Client: The target is ribosomal protein HS6-type (S12/L30/L7a) from Thermoanaerobacteraceae.

Target sequence: MRNDRFHSILGLAKKAGKLVSGSYSVEKYLKTRKVFLVVIAEDFSKRSSEKFIKLCEDKKVPYLVYSNKQDLGRAIGREIVGIIAITDEGFMKLLKEAAKGENYGGE

Starting nanobody: QLQLVESGGGLVQAGGSMRLSCAASGTIRLLLVGWHRQAPGKQRELVAKIIFGNTNYDDSVKGRFTISRDNTKNTVYLQMNSLKVEDTAVYYCAAIDGLEGFKEYWGQGTQVTVSS

A model of the two together, with the target as the first chain:
């Protein structure tokens, strides 16, 4: 249902080695590396979502609550993924544009 | 520039109910939305917020207030039940854009007065 362009860009970022996924990796990268965007699935747990939003705010890292765990996982060749960190500025800008440009059809 | 406009405030007797609405001039789909209040002589405080499928309430209003949103109407609601004199305050609708520099958008506020 969500924007296929957004998920296609995620797939390209995965192939280019420009994202990490999962709570452990994303938390590690937020603390130790440059992260340009965090994508949090809309159905990620309340506790985890609150933790990562707080961490992103503390680190001044843009974040987006978007899509769902199944679709995010499918986009990057995984089963289920609740959270992704984008490590490239170019892919961050493309994902931001895709999320904003998605028409809101029927939501 | 997103604009937020609150409505539904006014005078109500203690024990009564009131529903506040917050109309947005644009999409709120990607925003974190909530309600804050400021009582006379006090600092503005969070009342309720929505984080996609999850809600968070100040302890003083749990079980009495319910926040909700309608993304197709770009509207946020606060249902207030079992109102107390202590709930008297100006209520502000707020939205935060975590994608765009953590921009905050605030409404002008609507007065809620609870009489005994």
């Amino acid at each position: 249902m969500r924007n296929d362009r957004f998920h296609s860009i995620l797939g390209l970022a995965k192939k280019a080695g420009k994202l990490v996924s999962g709570s452990y990796s994303v938390e590690k990268y937020l603390k130790t590396r440059k992260v340009f965007l965090v994508v949090i699935a809309e159905d990620f747990s309340k506790r985890s979502s609150e933790k990562f939003i707080k961490l992103c705010e503390d680190k001044k890292v843009p974040y987006l609550v978007y899509s769902n765990k199944q679709d995010l996982g499918r986009a990057i060749g995984r089963e289920i993924v609740g959270i992704i960190a984008i490590t490239d500025e170019g892919f961050m800008k493309l994902l931001k544009e895709a999320a904003k440009g998605e028409n809101y059809g029927g939501e | 520039q997103l604009q937020l406009v609150e409505s539904g405030g006014g005078l109500v007797q203690a024990g009564g109910s009131m529903r506040l609405s917050c109309a947005a001039s644009g999409t709120i789909r990607l925003l974190l939305v909530g309600w804050h209040r400021q009582a006379p002589g006090k600092q503005r405080e969070l009342v309720a917020k929505i984080i996609f499928g999850n809600t968070n309430y100040d302890d003083s209003v749990k079980g009495r207030f319910t926040i909700s949103r309608d993304n197709t109407k770009n509207t946020v609601y606060l249902q207030m039940n079992s109102l107390k004199v202590e709930d008297t305050a100006v209520y502000y609708c707020a939205a935060i854009d975590g994608l765009e520099g953590f921009k905050e958008y605030w409404g002008q506020g609507t007065q809620v007065t609870v009489s005994s």

Consultant: The structures and binding effects here are all computed, and it would take experiments to confirm them.

Client: Numbering sequentially along each chain, the first step swaps the binder's leucine 30 to glycine. What happens?

Consultant: Leu30, in CDR1, rests against the target's Leu64, Tyr66 and Ala99. Predicted binding is weaker with glycine. The variant has no reliable placement on the target, but losing the side chain probably leaves this hydrophobic patch uncovered.

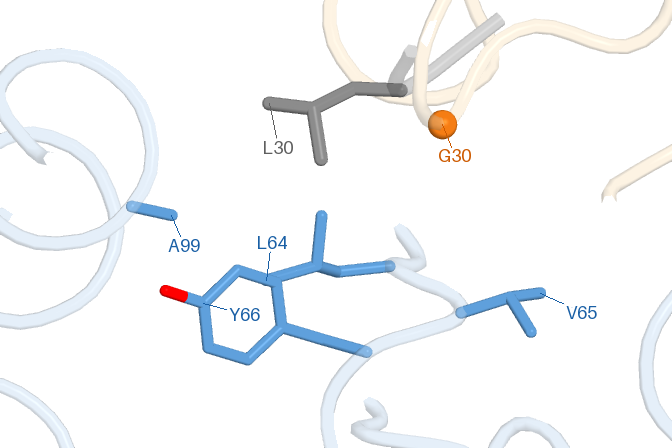
Leucine 30 to glycine, overlaid on the earlier pose near target Leu64, Tyr66 and Ala99, with the old residue gray, the new orange and the target blue. Each close-up shows one of several predicted models, with close polar atoms joined by dashes; the text counts only contacts that most of the models share.

Client: What about phenylalanine 52 to leucine together with glutamate 100 to serine?

Consultant: Phe52, in CDR2, touches target Val65, while Glu100, in CDR3, forms salt bridges with the target's helical Lys96 and Lys100. Predicted affinity decreases. The new contacts are uncertain. Lost charge pairing is plausible, but this step cannot separate the swaps.

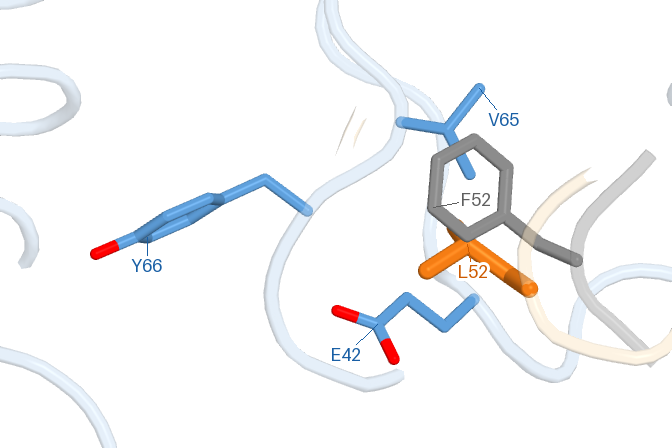
Phenylalanine 52 to leucine, overlaid on the earlier pose beside target Glu42, Val65 and Tyr66.

Client: And leucine 99 to alanine?

Consultant: Leu99, in CDR3, touches target Lys96 and shares a backbone hydrogen bond with Tyr63 in a target strand. Alanine gives weaker predicted binding, with no dependable bound structure. It keeps the same backbone groups, so leucine's bulk may help seat the loop.

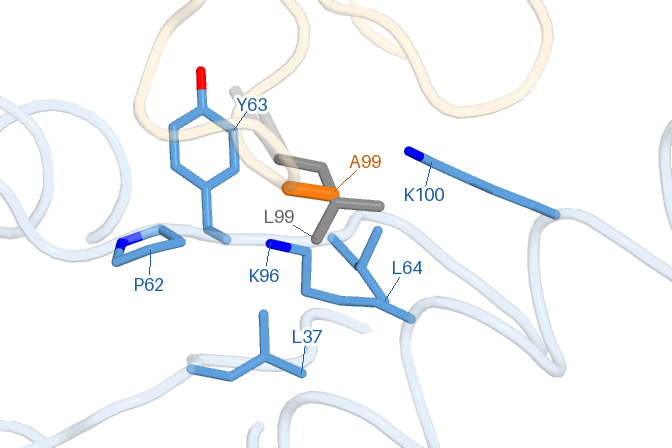
Leucine 99 to alanine, near target Tyr63, Leu64 and Lys96.

Client: How does glutamate 100 to tyrosine fare?

Consultant: This replaces the partner of target Lys96 and Lys100, and predicted affinity decreases. Where the ring would sit is unclear, but a neutral tyrosine cannot form salt bridges, which likely matters.

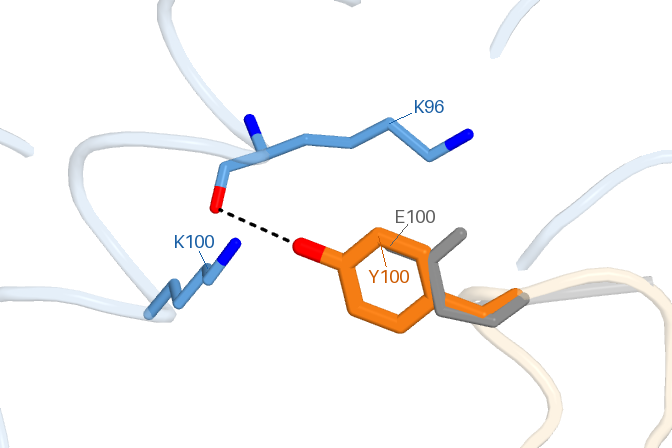
Glutamate 100 to tyrosine, with target Lys96 and Lys100.

Client: And glutamate 100 to glutamine?

Consultant: The same lysine contacts are at stake, and predicted binding is weaker. No trustworthy arrangement emerges. Glutamine is about glutamate's size but uncharged, which points to charge as the useful property.

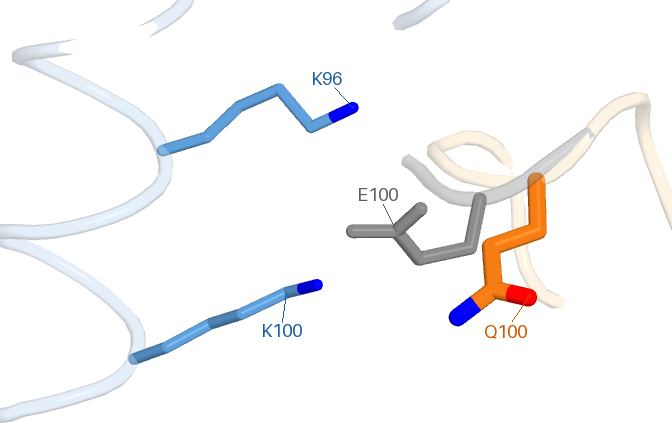
Glutamate 100 to glutamine, beside target Lys96 and Lys100.

Client: What does leucine 99 to tryptophan do?

Consultant: The leucine lies by target Tyr63 and Lys96, and with tryptophan the predicted affinity decreases. The new contacts are unresolved. Since alanine also loses ground, the site may prefer a medium-sized side chain.

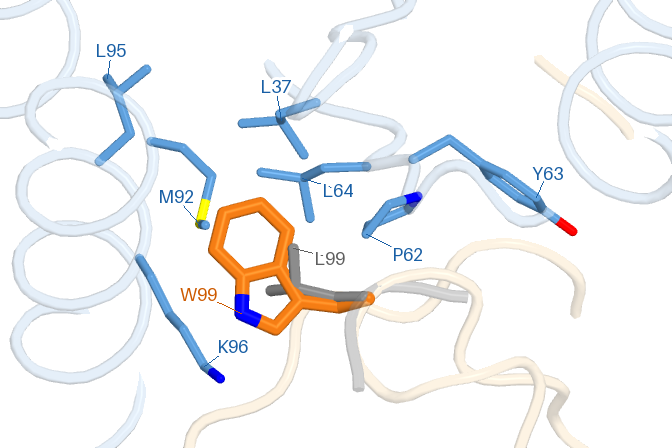
Leucine 99 to tryptophan, among target Leu37, Tyr63, Leu64 and Lys96.

Client: Suppose the swap is leucine 30 to histidine?

Consultant: Leu30 covers target Leu64, Tyr66 and Ala99. Predicted binding comes out weaker, and the binder's position is uncertain. The more polar histidine may cover that patch less well, at a cost in this design.

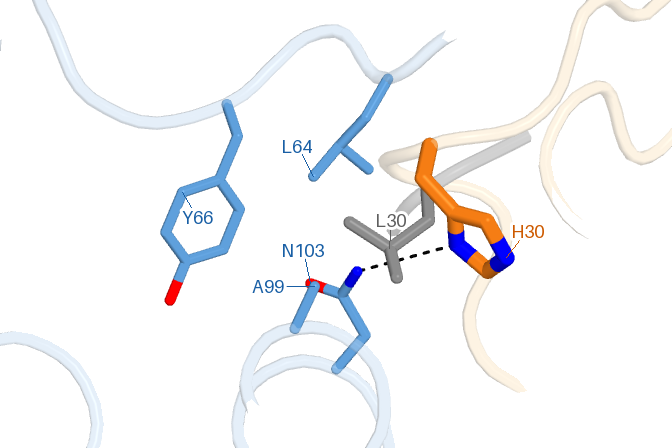
Leucine 30 to histidine, near target Leu64, Tyr66 and Ala99.

Client: What about leucine 99 to glutamate?

Consultant: Leu99 adjoins target Lys96 and bonds to the backbone of target Tyr63. Predicted affinity decreases, without a reliable picture of the complex. A negative charge near lysine apparently cannot replace leucine's nonpolar bulk.

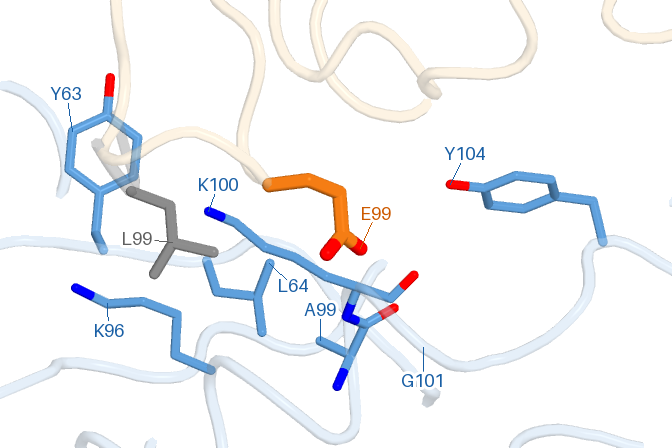
Leucine 99 to glutamate, overlaid on the earlier pose near target Tyr63, Lys96 and Lys100.

Client: And glutamate 100 to serine on its own?

Consultant: Without the glutamate that bridges target Lys96 and Lys100, predicted binding is weaker. Serine's contacts cannot be assigned, but missing charge would explain serine, glutamine and tyrosine alike. This swap could also account for the earlier paired result, leaving leucine at binder position 52 unjudged.

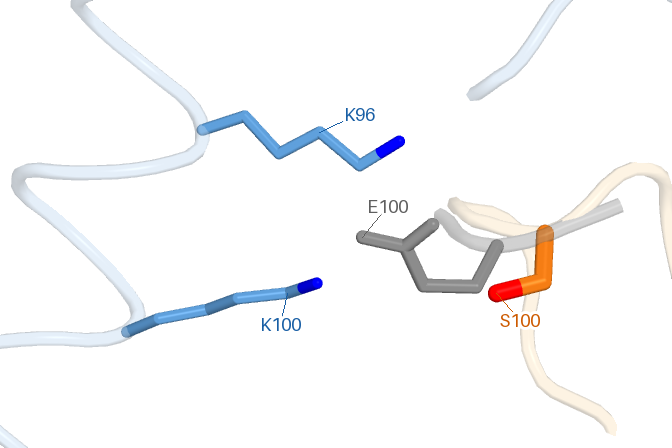
Glutamate 100 to serine, with target Lys96 and Lys100.

Client: The next step pairs arginine 29 to phenylalanine with asparagine 54 to tryptophan.

Consultant: Arg29, in CDR1, forms a salt bridge with target Glu102, and Asn54, in CDR2, meets target Lys46. Predicted affinity decreases, so the starting design remains the current lead. The variant's placement is doubtful, and either the lost charge or the added rings could be responsible.

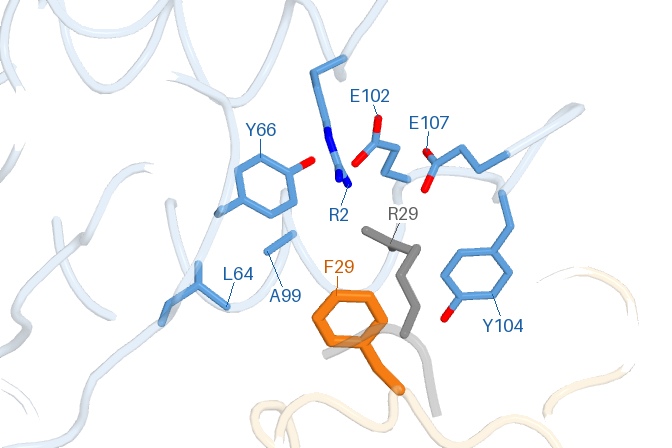
Arginine 29 to phenylalanine, overlaid on the earlier pose near target Tyr66, Glu102 and Tyr104.

Client: What happens with glycine 98 to proline?

Consultant: Gly98, in CDR3, shares a backbone hydrogen bond with target Tyr63. Predicted binding is stronger, and this becomes the current lead. Pro98 leans against that tyrosine in place of the hydrogen bond, while binder Glu100 loses its packing against target Lys100. Proline adds nonpolar surface and may stiffen the loop in a useful shape.

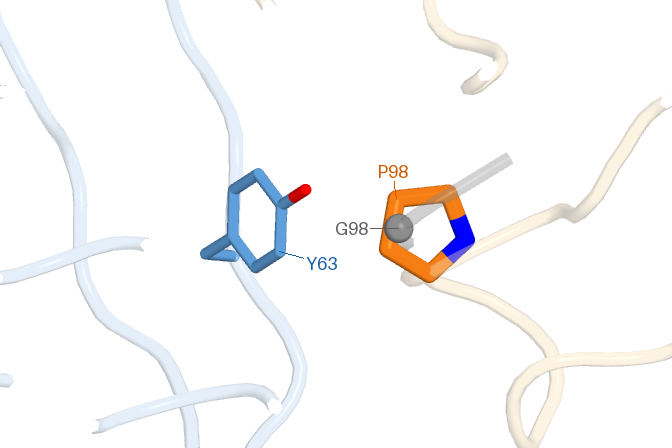
Glycine 98 to proline, beside target Tyr63.

Client: From there, what about phenylalanine 52 to valine with phenylalanine 102 to tyrosine?

Consultant: In the current lead, Phe52 touches target Glu42, Ser49 and Val65. Phe102, in CDR3, lies against target Glu57, Lys60, Val61 and Tyr63. Predicted affinity increases greatly, and both swaps are kept.

Tyr102 retains the ring's contacts and adds hydrogen bonds to the backbone of target Cys56 and Val61. Val52 still reaches target Glu42 and Val65. Elsewhere, binder Lys49 gains a salt bridge to target Glu57, and binder Ile51 meets target Tyr63 and Val65, while binder Leu32 and Asn54 ease away from target Tyr63 and Lys46, respectively. The hydroxyl may anchor CDR3 while the smaller valine lets CDR2 settle, but neither swap can be credited alone.

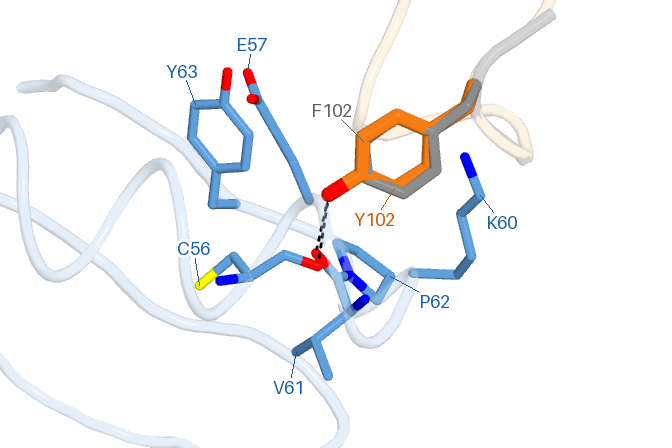
Phenylalanine 102 to tyrosine, with target Cys56, Glu57, Lys60, Val61 and Tyr63.

Client: How about asparagine 54 to aspartate plus threonine 55 to aspartate?

Consultant: Both CDR2 residues only graze a target helix, Asn54 at Lys46, Ser49 and Ile53, and Thr55 at Lys46 and Glu50. Predicted binding is far weaker. Asp54 holds no lasting contact, and Asp55 just brushes target Lys46. Despite some new contacts elsewhere, binder Lys49 loses its salt bridge and binder Ile51 leaves target Tyr63 and Val65. Adjacent negative charges near target Glu50 may displace the loop.

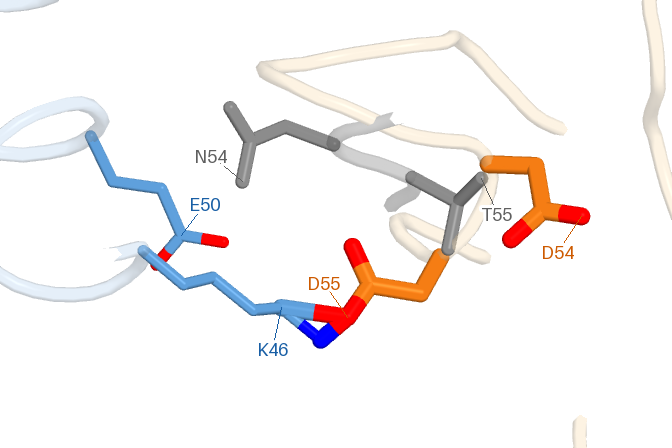
Asparagine 54 to aspartate and threonine 55 to aspartate near target Lys46 and Glu50, with the old binder overlaid on the new pose.

Client: And asparagine 54 to arginine with tyrosine 102 to glutamate?

Consultant: Asn54 skims that helix, while Tyr102 bonds to target Cys56 and Val61 and nestles among their neighbours. Predicted affinity decreases. Arg54 forms hydrogen bonds with target Ser49 and the backbone of target Ala41, Glu42 and Phe44, but binder Glu102 finds no stable partner. Losing the tyrosine, and placing an acid near target Glu57, probably outweighs whatever arginine adds, though the swaps are not separated.

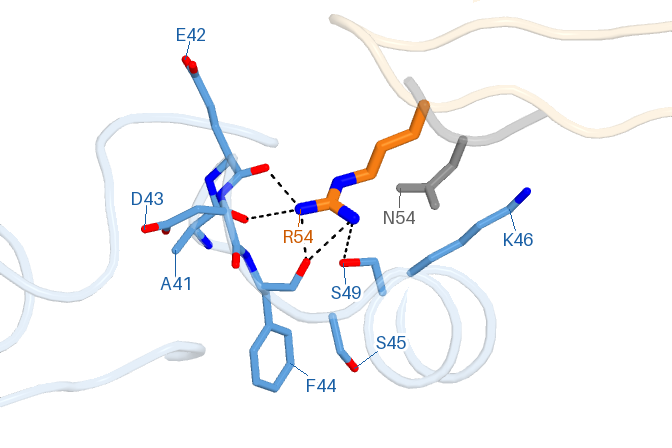
Asparagine 54 to arginine, with target Ala41, Glu42, Phe44 and Ser49.

Client: What does leucine 30 to histidine do in the current lead?

Consultant: Here Leu30 contacts target Leu64, Tyr66, Ala99, Lys100 and Asn103. Predicted binding is about the same, and leucine stays. His30 only brushes target Leu64 and Lys100, binder Thr27 leaves target Tyr104, and binder Asp97 loses a salt bridge to target Lys100. These losses do not explain the result. Perhaps the improved interface now tolerates a swap that was costly earlier.

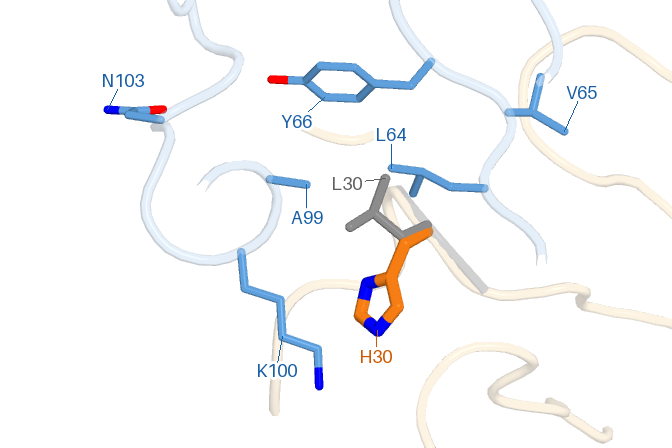
Leucine 30 to histidine, among target Leu64, Tyr66, Ala99, Lys100 and Asn103.

Client: What about asparagine 54 to leucine?

Consultant: Asn54 has only glancing contact with target Lys46, Ser49 and Ile53. With leucine, predicted affinity increases, making this the current lead. Leu54 fits against target Lys46, Ser49 and Val65. Binder Asn56 gains a hydrogen bond to target Glu50, although binder Thr27 loses contact with target Tyr104. Leucine likely fills nonpolar space between helix and strand.

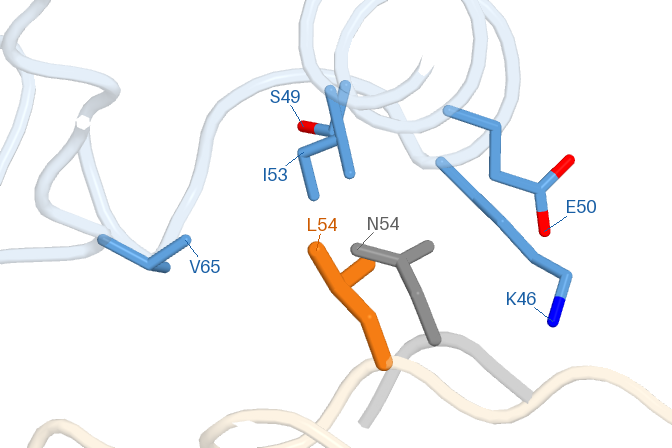
Asparagine 54 to leucine, near target Lys46, Ser49 and Val65.

Client: And asparagine 56 to arginine?

Consultant: Asn56, in CDR2, makes that hydrogen bond to target Glu50. Predicted affinity is essentially unchanged, so asparagine stays. Arg56 forms a salt bridge with the same glutamate, a gain perhaps offset by the cost of shedding water and ordering a long side chain.

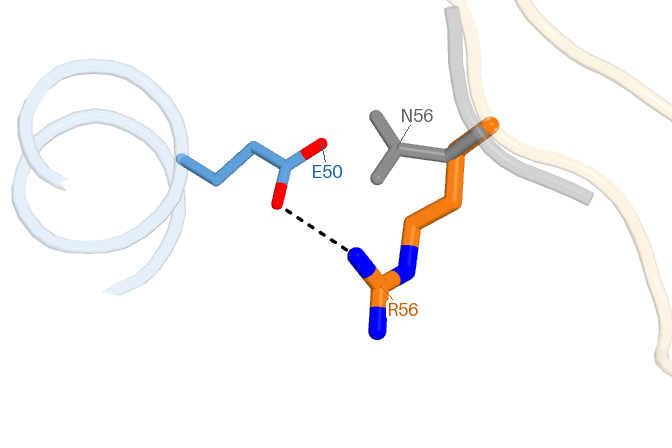
Asparagine 56 to arginine, beside target Glu50.

Client: Which design is best overall?

Consultant: The one combining Val52, Leu54, Pro98 and Tyr102. Its predicted binding is far stronger than the starting design's, and its interface is modelled with confidence.

Final sequence: QLQLVESGGGLVQAGGSMRLSCAASGTIRLLLVGWHRQAPGKQRELVAKIIVGLTNYDDSVKGRFTISRDNTKNTVYLQMNSLKVEDTAVYYCAAIDPLEGYKEYWGQGTQVTVSS

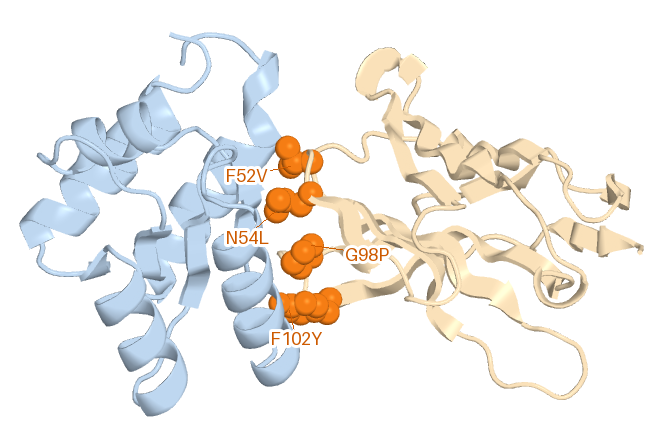
The final complex, with the target pale blue, the binder pale orange and side chains that differ from the start as orange spheres.

Client: So what does this target want from a binder?

Consultant: The predictions favor nonpolar cover along the target strand from Tyr63 to Tyr66, supplied by the binder's Leu30, Ile51, Val52, Leu54, Pro98 and Leu99. Around it, they favor polar anchors: binder Glu100 facing target Lys96 and Lys100, and binder Tyr102, introduced together with Val52, reaching the backbone of target Cys56 and Val61. At binder position 56, asparagine and arginine serve about equally.

On the binder, the predictions argue against neutral residues at 100, and against small, very large or acidic ones at 99. They also disfavor paired aspartates at 54 and 55, and probably glutamate at 102. Leucine is the safest choice at 30, where glycine is costly and histidine is tolerated only in an otherwise improved design.